# Fitting a nanobody to a Bsp6I family endonuclease

One phenylalanine stands out among the strand residues of the site examined here. It belongs to our target, a Bsp6I family type II restriction endonuclease from Mycoplasmatota. All structures and binding effects below are computed, and none has been measured.

Target sequence: MQTSSFRRRKRRCNLKRWKKIQIKGTSNFNTDLTSFGPRSEFDILEFLRLDIDEDKFYCYRIDIDDLKKIMVNEKESFHAKHSTGQRPRFSIIKKIIIPKDCKEYAIIDLNTGEVIKS

Starting nanobody: EVQLVESGGGLVQAGESLRLSCAASGSISSVIGMGWYRQPPGKQREGVAAIYGETHIRYAESVKGRFAISKANAKNTVYLQMNSLRPEDTAVYYCKVTDLGPNYWGQGTQVTVSS

The two are predicted to dock like this:
């Protein structure tokens, strides 16, 4: 009696592992000039966008795979500069948040300390 | 989960200094920031100072130039140096860790500033 092979259902097995988080913040809502260390290793950028009028941080999460594709200037991607030991420096607001219509995943009320998740 | 232990409060005279410390322990997988909040007698809790990420620091206007927040990452500890204390700084001071999960608050430490 022969044991037949089983059709394997594709399963997304999310093995538990630690994500390395890089946190960057702004001093205002409309502008930034965010820089990254030449060999900094991280999986997720947590971007804290300050709204000084509301006294709140608007929190954005950007995966490293998406960040790698961003052109930091006319000729160079984030990946190209970062992987060759340079310091990418550019506006996250102007290059990512606004063009991609990113939505905050959380808001931190700086007066109360509350975190409101979207 | 995170546990917070505050210390350094007490009774001082106006013009004197105090240093608060807050040690965080436990599993910190998504900490966005650490900071200090205070609740003056009969008033709502208000923000004092916070540090987000490694270097983004915010102060309440009423404490700018007098208070300084700092962080010792190797010890998961945040400090609040309080100089030139005034009677209106009298409050219970709370340490807070801002996390993607539940917010974590310390038990509070009383700071009383007499004139």
């Amino acid at each position: 009696m022969q044991t037949s092979s089983f059709r394997r259902r594709k399963r997304r097995c999310n093995l538990k592992r630690w994500k390395k988080i890089q946190i960057k913040g702004t001093s205002n809502f409309n502008t930034d000039l965010t820089s990254f260390g030449p060999r900094s290793e991280f999986d997720i950028l947590e971007f804290l966008r300050l709204d000084i009028d509301e006294d709140k941080f608007y929190c954005y999460r950007i995966d490293i795979d998406d960040l790698k594709k961003i052109m930091v200037n006319e000729k160079e991607s984030f990946h190209a500069k970062h992987s060759t030991g340079q310091r990418p420096r550019f506006s996250i607001i102007k290059k990512i948040i606004i063009p991609k219509d990113c939505k905050e995943y959380a808001i931190i009320d700086l007066n109360t300390g509350e975190v409101i998740k979207s | 989960e995170v546990q917070l232990v505050e210390s350094g409060g007490g009774l001082v005279q106006a013009g004197e200094s105090l240093r608060l410390s807050c040690a965080a322990s436990g599993s910190i997988s998504s900490v966005i920031g650490m900071g200090w909040y205070r609740q003056p007698p009969g008033k709502q809790r208000e923000g004092v100072a916070a540090i987000y990420g490694e270097t983004h620091i915010r102060y309440a206007e009423s404490v700018k130039g007098r208070f300084a927040i700092s962080k010792a990452n190797a010890k998961n500890t945040v400090y609040l140096q309080m100089n030139s204390l005034r009677p209106e700084d009298t409050a219970v001071y709370y340490c807070k860790v801002t996390d993607l999960g539940p917010n974590y608050w310390g038990q509070g430490t009383q700071v009383t500033v007499s004139s």

Numbering is sequential along each chain, without an antibody scheme, and residues belong to the binder unless marked as the target's. Each trial mutates the parent sequence, the best design so far. The binder's three variable loops are CDR1, CDR2 and CDR3.

## Trial 1: leucine in place of Ile32, phenylalanine in place of both Tyr52 and Gly53, serine in place of Thr98

Position 32 lies in CDR1, 52 and 53 in CDR2, and 98 in CDR3. The starting nanobody cannot be placed reliably, so its contacts are unknown. Together the mutations are predicted to improve binding greatly, and all are kept.

Leu32, Phe52 and Phe53 converge on target Ile108, with Phe53 also covering target Glu46, Leu48 and Cys59. Ser98 hydrogen bonds to the backbone of target Gly113. Burying this largely hydrophobic surface probably helps, though no single mutation can be credited.

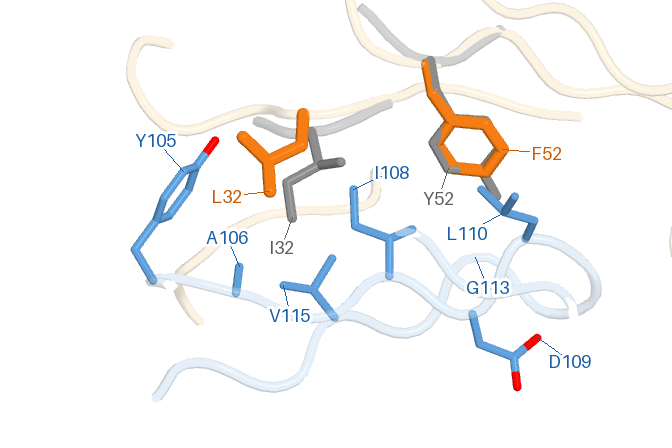
Phenylalanine in place of Tyr52 and leucine in place of Ile32 near target Ile108, with old side chains gray, new ones orange and target residues blue. Each close-up shows one of several predicted models, with close polar atoms joined by dashes; only those that persist from model to model count as bonds in the text.

## Trial 2: alanine in place of Lys96, methionine in place of Asn103

In CDR3, Lys96 hydrogen bonds to the backbone of target Thr112, while Asn103 grazes target Gly113 through Val115. The pair is expected to hurt badly. No reliable pose remains, perhaps because alanine cannot supply lysine's hydrogen bond.

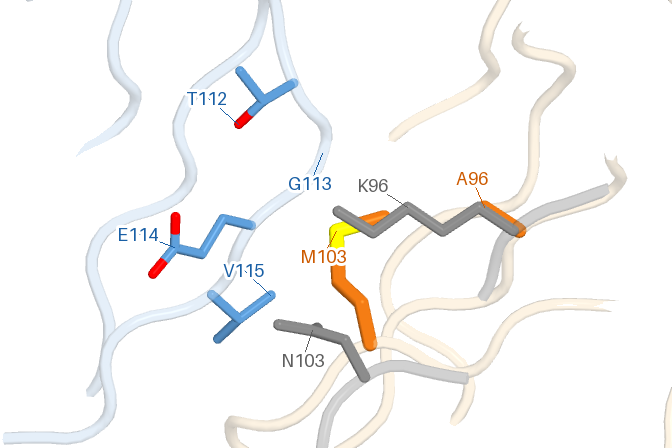
Ala96 and Met103 overlaid near target Thr112 through Val115.

## Trial 3: isoleucine in place of Leu32, glutamate in place of Arg58, aspartate in place of Lys96, tyrosine in place of Asp99

Leu32 rests against target Ile108 and Val115, and Arg58 in CDR2 forms a salt bridge with target Asp55. Lys96 bonds to the target backbone, and Asp99 brushes target Val115. The variant comes out far behind in the prediction, with no dependable placement. Repulsion between Glu58 and target Asp55 is one plausible cause.

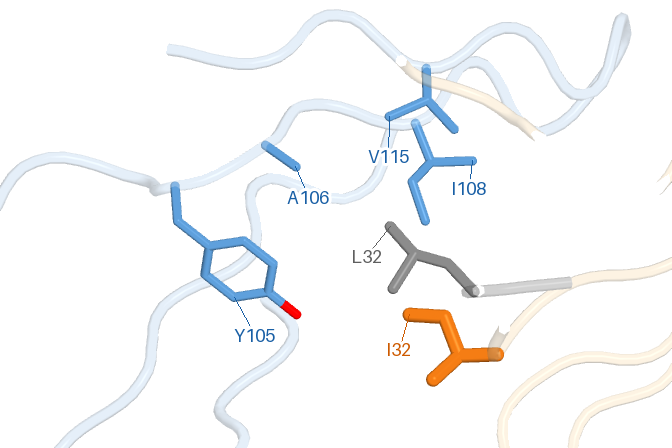
Ile32 overlaid near target Ile108 and Val115.

## Trial 4: serine in place of both Thr55 and Asn103, arginine in place of Asp99, methionine in place of Leu100

Leu100 in CDR3 lies against target Tyr105 and Lys117, whereas the other three make only glancing contacts. These mutations are predicted to weaken binding. Met100 keeps leucine's partners and adds target Ala106, while Ser55 loses a faint contact with target Ile23. Such small differences do not explain the result.

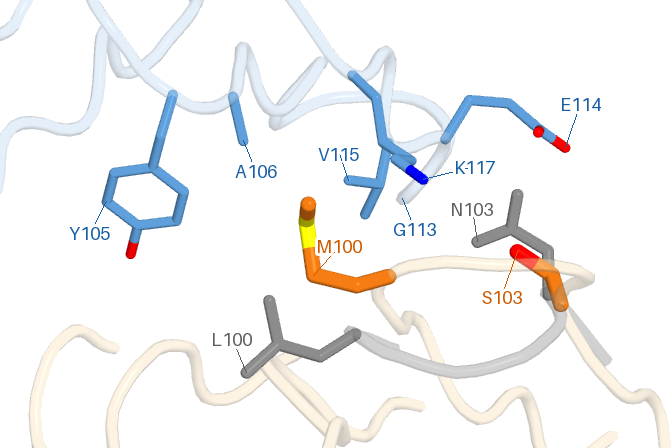
Met100 and Ser103 with target Tyr105, Glu114 and Lys117.

## Trial 5: phenylalanine in place of His56

His56 in CDR2 leans on target Phe57. The mutation is expected to enhance affinity and joins the parent sequence. Phe56 retains that contact and also reaches target Ile23 and Leu48. A larger, nonpolar ring probably suits these hydrophobic neighbours better than histidine, whose nitrogens are costly to bury without hydrogen bond partners.

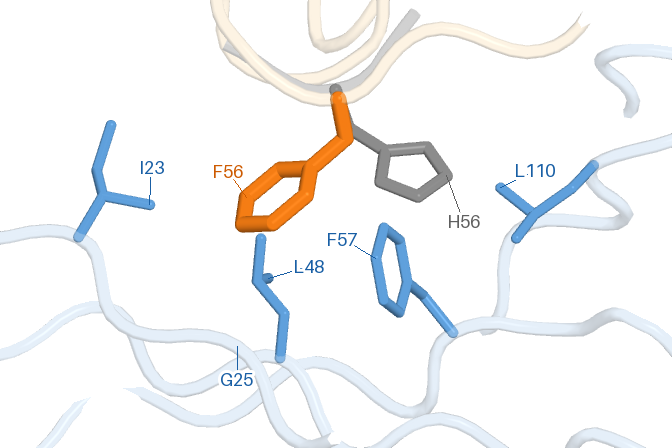
Phenylalanine in place of His56 with target Ile23, Leu48 and Phe57.

## Trial 6: alanine in place of Phe52, proline in place of Ser98

Phe52 covers target Ile108, Leu110 and Gly113, and Ser98 bonds to that glycine's backbone. This change is predicted to impair binding severely. The nanobody adopts a different pose, with Ala52 on target Phe57 and Pro98 on target Leu48. Losing both ring and hydroxyl may release its hold around target Gly113.

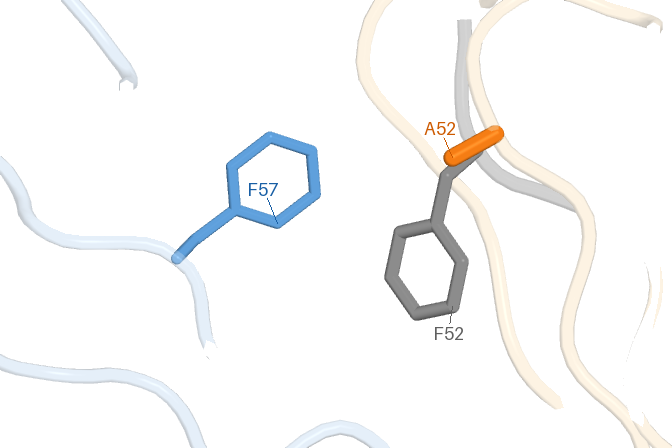
Alanine in place of Phe52 with target Phe57.

## Trial 7: isoleucine in place of Leu32, asparagine in place of Phe53, tyrosine in place of Leu100, lysine in place of Asn103

Leu32 and Phe53 share target Ile108, Leu100 meets target Tyr105 and Lys117, and Asn103 skims the surface. The set is expected to reduce affinity sharply, and no trustworthy pose emerges. A small polar amide at 53 probably fills the ring's space poorly, although the other mutations may contribute.

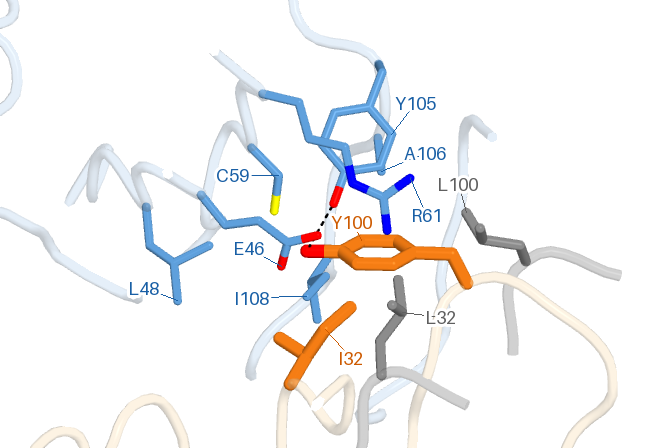
Tyr100 and Ile32 with target Leu48, Tyr105 and Ile108.

## Trial 8: valine in place of Phe53, isoleucine in place of Phe56

Both rings touch target Ile23 and Leu48. In the prediction, the variant falls far behind and cannot be positioned with confidence. Both replacements are hydrophobic, which suggests that size and shape also matter here.

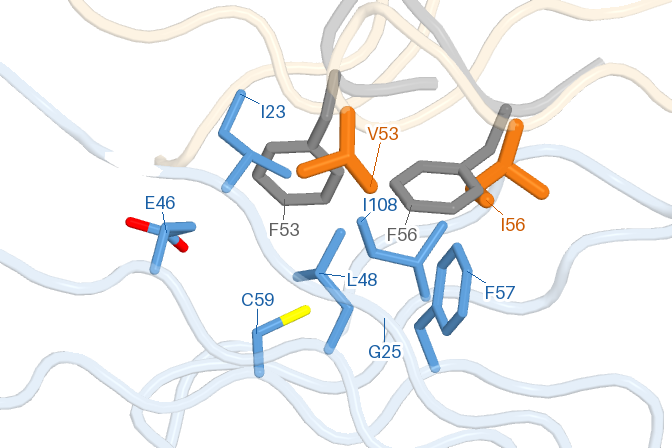
Val53 and Ile56 overlaid near target Ile23, Leu48 and Phe57.

## Trial 9: phenylalanine in place of Leu32, lysine in place of Arg58, alanine in place of Ser98, aspartate in place of Leu100

The old residues contact target Ile108, Asp55, Gly113 and Tyr105, respectively, among others. The combination is predicted to weaken binding greatly.

Lys58 preserves the salt bridge and Asp100 forms another with target Lys117. However, the pose shifts, serine's hydrogen bond disappears, and Phe56 leaves target Ile23. The new contacts apparently do not repay these losses.

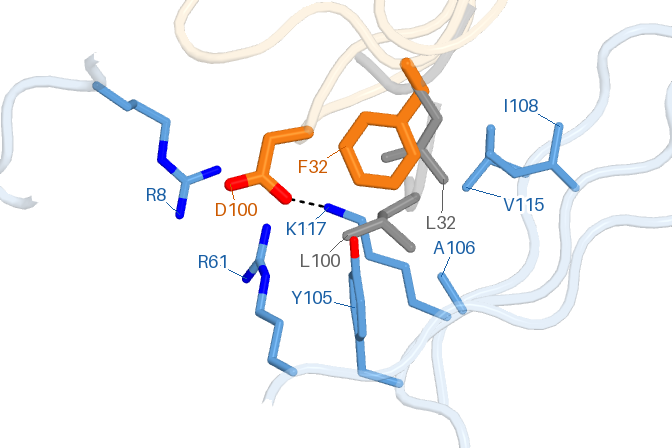
Phe32 and Asp100 with target Tyr105, Ile108 and Lys117.

## Trial 10: glutamine in place of Ser29, glutamate in place of Gly101

Neither Ser29 in CDR1 nor Gly101 in CDR3 touches the target consistently. The pair is predicted to strengthen binding, and both are carried forward.

Glu101 forms a salt bridge with target Lys117, while Gln29 finds no lasting partner. Elsewhere, Lys96 moves its hydrogen bond from target Thr112 to Gly113, and Leu32 leaves target Val115. The added charge pair is the likeliest explanation, but neither mutation is tested alone.

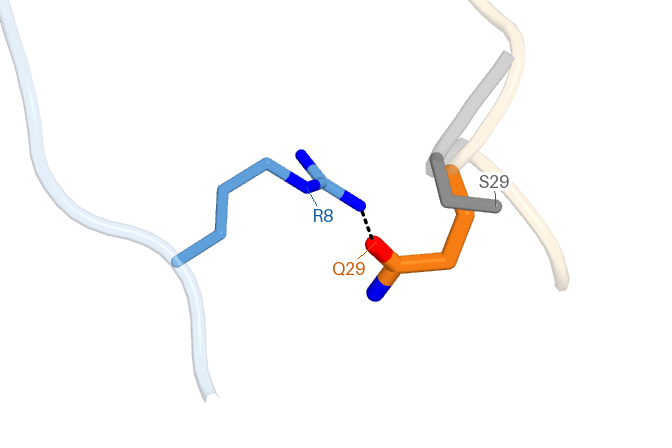
Glutamine in place of Ser29 with target Arg8.

## Trial 11: alanine in place of Leu32

Leu32 now touches only target Ile108. Shortening it is expected to hurt greatly, leaving no credible pose. A methyl group probably cannot reach far enough, so even a residue with one partner can matter.

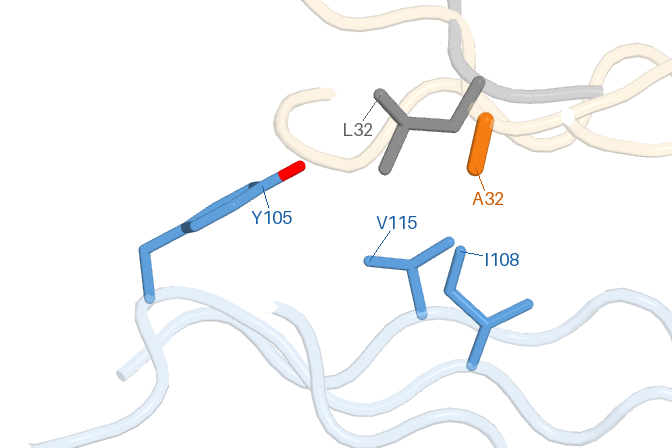
Ala32 overlaid near target Tyr105, Ile108 and Val115.

## Trial 12: glycine in place of Ser98, valine in place of Leu100

Ser98 bonds to target Gly113, and Leu100 sits against target Tyr105 and Lys117. The mutations are expected to reduce affinity substantially. In a shifted pose, Gly98 loses contact and Val100 trades target Lys117 for Ala106 and Val115. The missing hydroxyl and shorter side chain may together unseat CDR3.

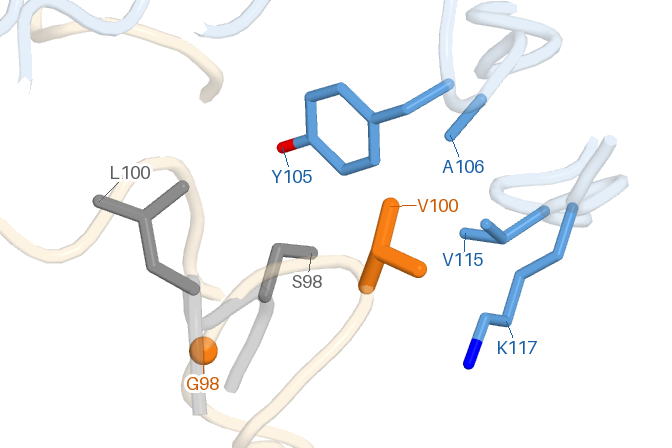
Val100 and Gly98 with target Tyr105, Ala106 and Val115.

## Trial 13: leucine in place of Phe53, tyrosine in place of Phe56, asparagine in place of Ser98, alanine in place of Asn103

The two rings share target Ile23 and Leu48, while Ser98 bonds to target Gly113 and Asn103 grazes it. This design comes out far behind in the prediction.

The binder shifts, and Tyr56 hydrogen bonds to the backbone of target Thr26. Leu53 lacks the contacts with target Glu46, Cys59 and Ile108, and Asn98 lacks serine's bond. These losses probably outweigh the gain.

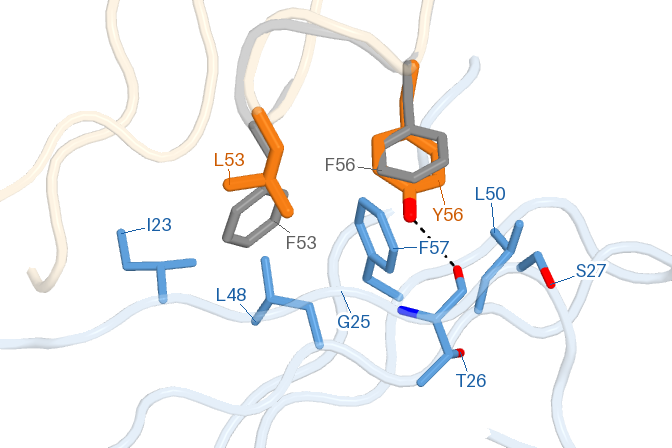
Leu53 and Tyr56 with target Thr26, Leu48 and Phe57.

## Trial 14: phenylalanine in place of Leu32, valine in place of Phe52, histidine in place of Phe56, isoleucine in place of Asn103

Leu32 and Phe52 meet at target Ile108, Phe56 adjoins target Phe57, and Asn103 is peripheral. The mutations are predicted to impair binding heavily, and the placement becomes uncertain. Histidine undoes the gain of trial 5, and altered shapes around target Ile108 may add to the cost.

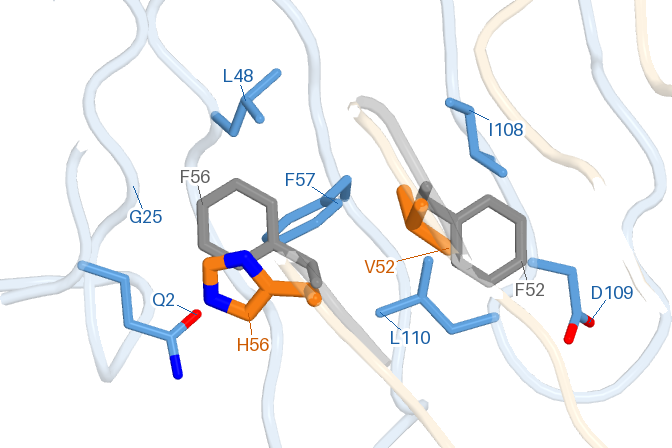
His56 and Val52 overlaid near target Phe57, Ile108 and Leu110.

## Trial 15: isoleucine in place of Phe53, leucine in place of Asp99

Phe53 spans target Ile23, Glu46, Leu48, Cys59 and Ile108, whereas Asp99 scarcely reaches target Val115. The pair is expected to hurt severely.

Ile53 keeps only target Ile23 and Leu48, and Leu99 has no regular partner. As the pose shifts, framework Tyr37 loses its bonds to the target backbone. The broad ring may therefore help seat the whole nanobody.

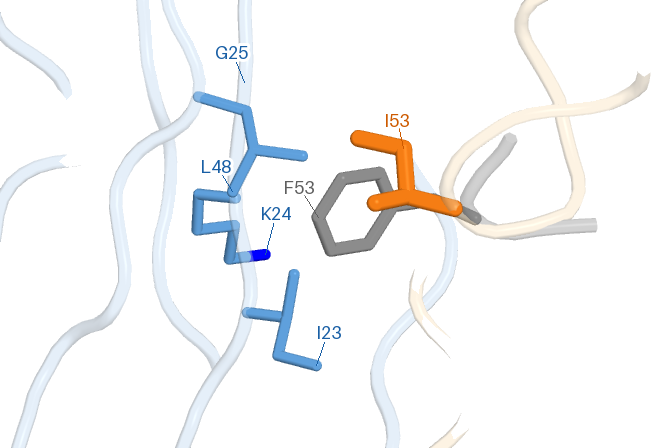
Isoleucine in place of Phe53 with target Ile23 and Leu48.

## Trial 16: leucine in place of Phe53, serine in place of Glu54, tyrosine in place of Phe56, aspartate in place of Glu101

Both rings cover target Leu48, Glu54 has no persistent contact, and Glu101 pairs with target Lys117. The prediction puts this variant far behind, without a reliable pose. It shares Leu53 and Tyr56 with trial 13, which casts suspicion on them without isolating either.

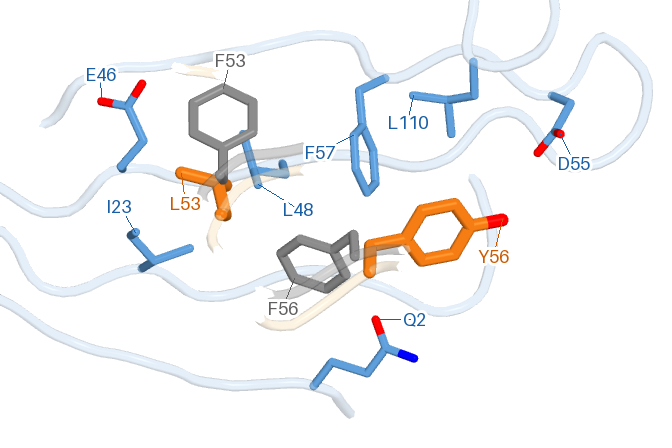
Leu53 and Tyr56 overlaid near target Ile23, Leu48 and Phe57.

## Trial 17: asparagine in place of Phe56

Phe56 nestles against target Ile23, Gly25, Leu48 and Phe57. This single mutation is predicted to weaken binding greatly. Asn56 makes no sustained contact and the pose shifts, supporting the inference that this patch favors a large nonpolar ring.

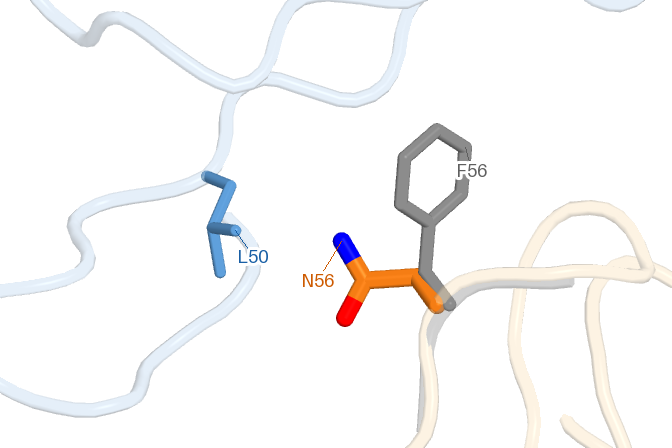
Asparagine in place of Phe56 with target Leu50.

## Trial 18: valine in place of Leu32, tryptophan in place of Asp99

Leu32 contacts target Ile108, and Asp99 brushes target Val115. The change is expected to reduce affinity steeply. The binder slides so that Trp99 meets target Ile108, Phe52 leaves it, and Val32 moves to target Leu48. The bulky indole may compete for a surface that the shorter valine holds poorly.

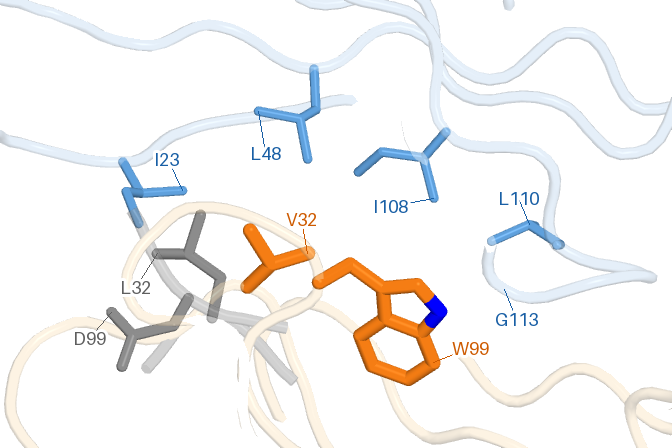
Val32 and Trp99 with target Leu48 and Ile108.

## What the target wants from a binder

The best design comes from trial 10 and combines the mutations of trials 1, 5 and 10. It comes out far ahead of the start in the prediction, with a confidently modelled interface.

Final nanobody: EVQLVESGGGLVQAGESLRLSCAASGSIQSVLGMGWYRQPPGKQREGVAAIFFETFIRYAESVKGRFAISKANAKNTVYLQMNSLRPEDTAVYYCKVSDLEPNYWGQGTQVTVSS

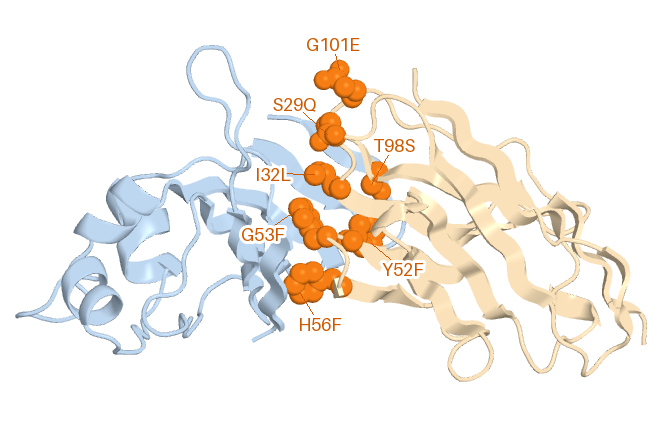
The final complex, with the target pale blue, the binder pale orange and side chains that differ from the start as orange spheres.

The predictions favor hydrophobic cover for the target's strands. Leu32, Phe52 and Phe53 surround target Ile108, while Phe53 and Phe56 share target Ile23 and Leu48, and Phe56 extends to target Phe57. Single mutations support leucine at 32 and phenylalanine at 56, whereas the other preferences rest on combined changes.

Around this core, the predictions favor well-placed polar groups. Tyr37, Lys96 and Ser98 hydrogen bond to the target backbone around Gly113. Arg58, Lys96 and Glu101 pair with target Asp55, Glu114 and Lys117, respectively, and Leu100 adds nonpolar contact with target Tyr105.

The predictions argue against shrinking Leu32, exchanging the CDR2 phenylalanines for smaller or more polar residues, and removing or reversing the polar anchors. Extra contacts appear to be worth little when they move this core out of position.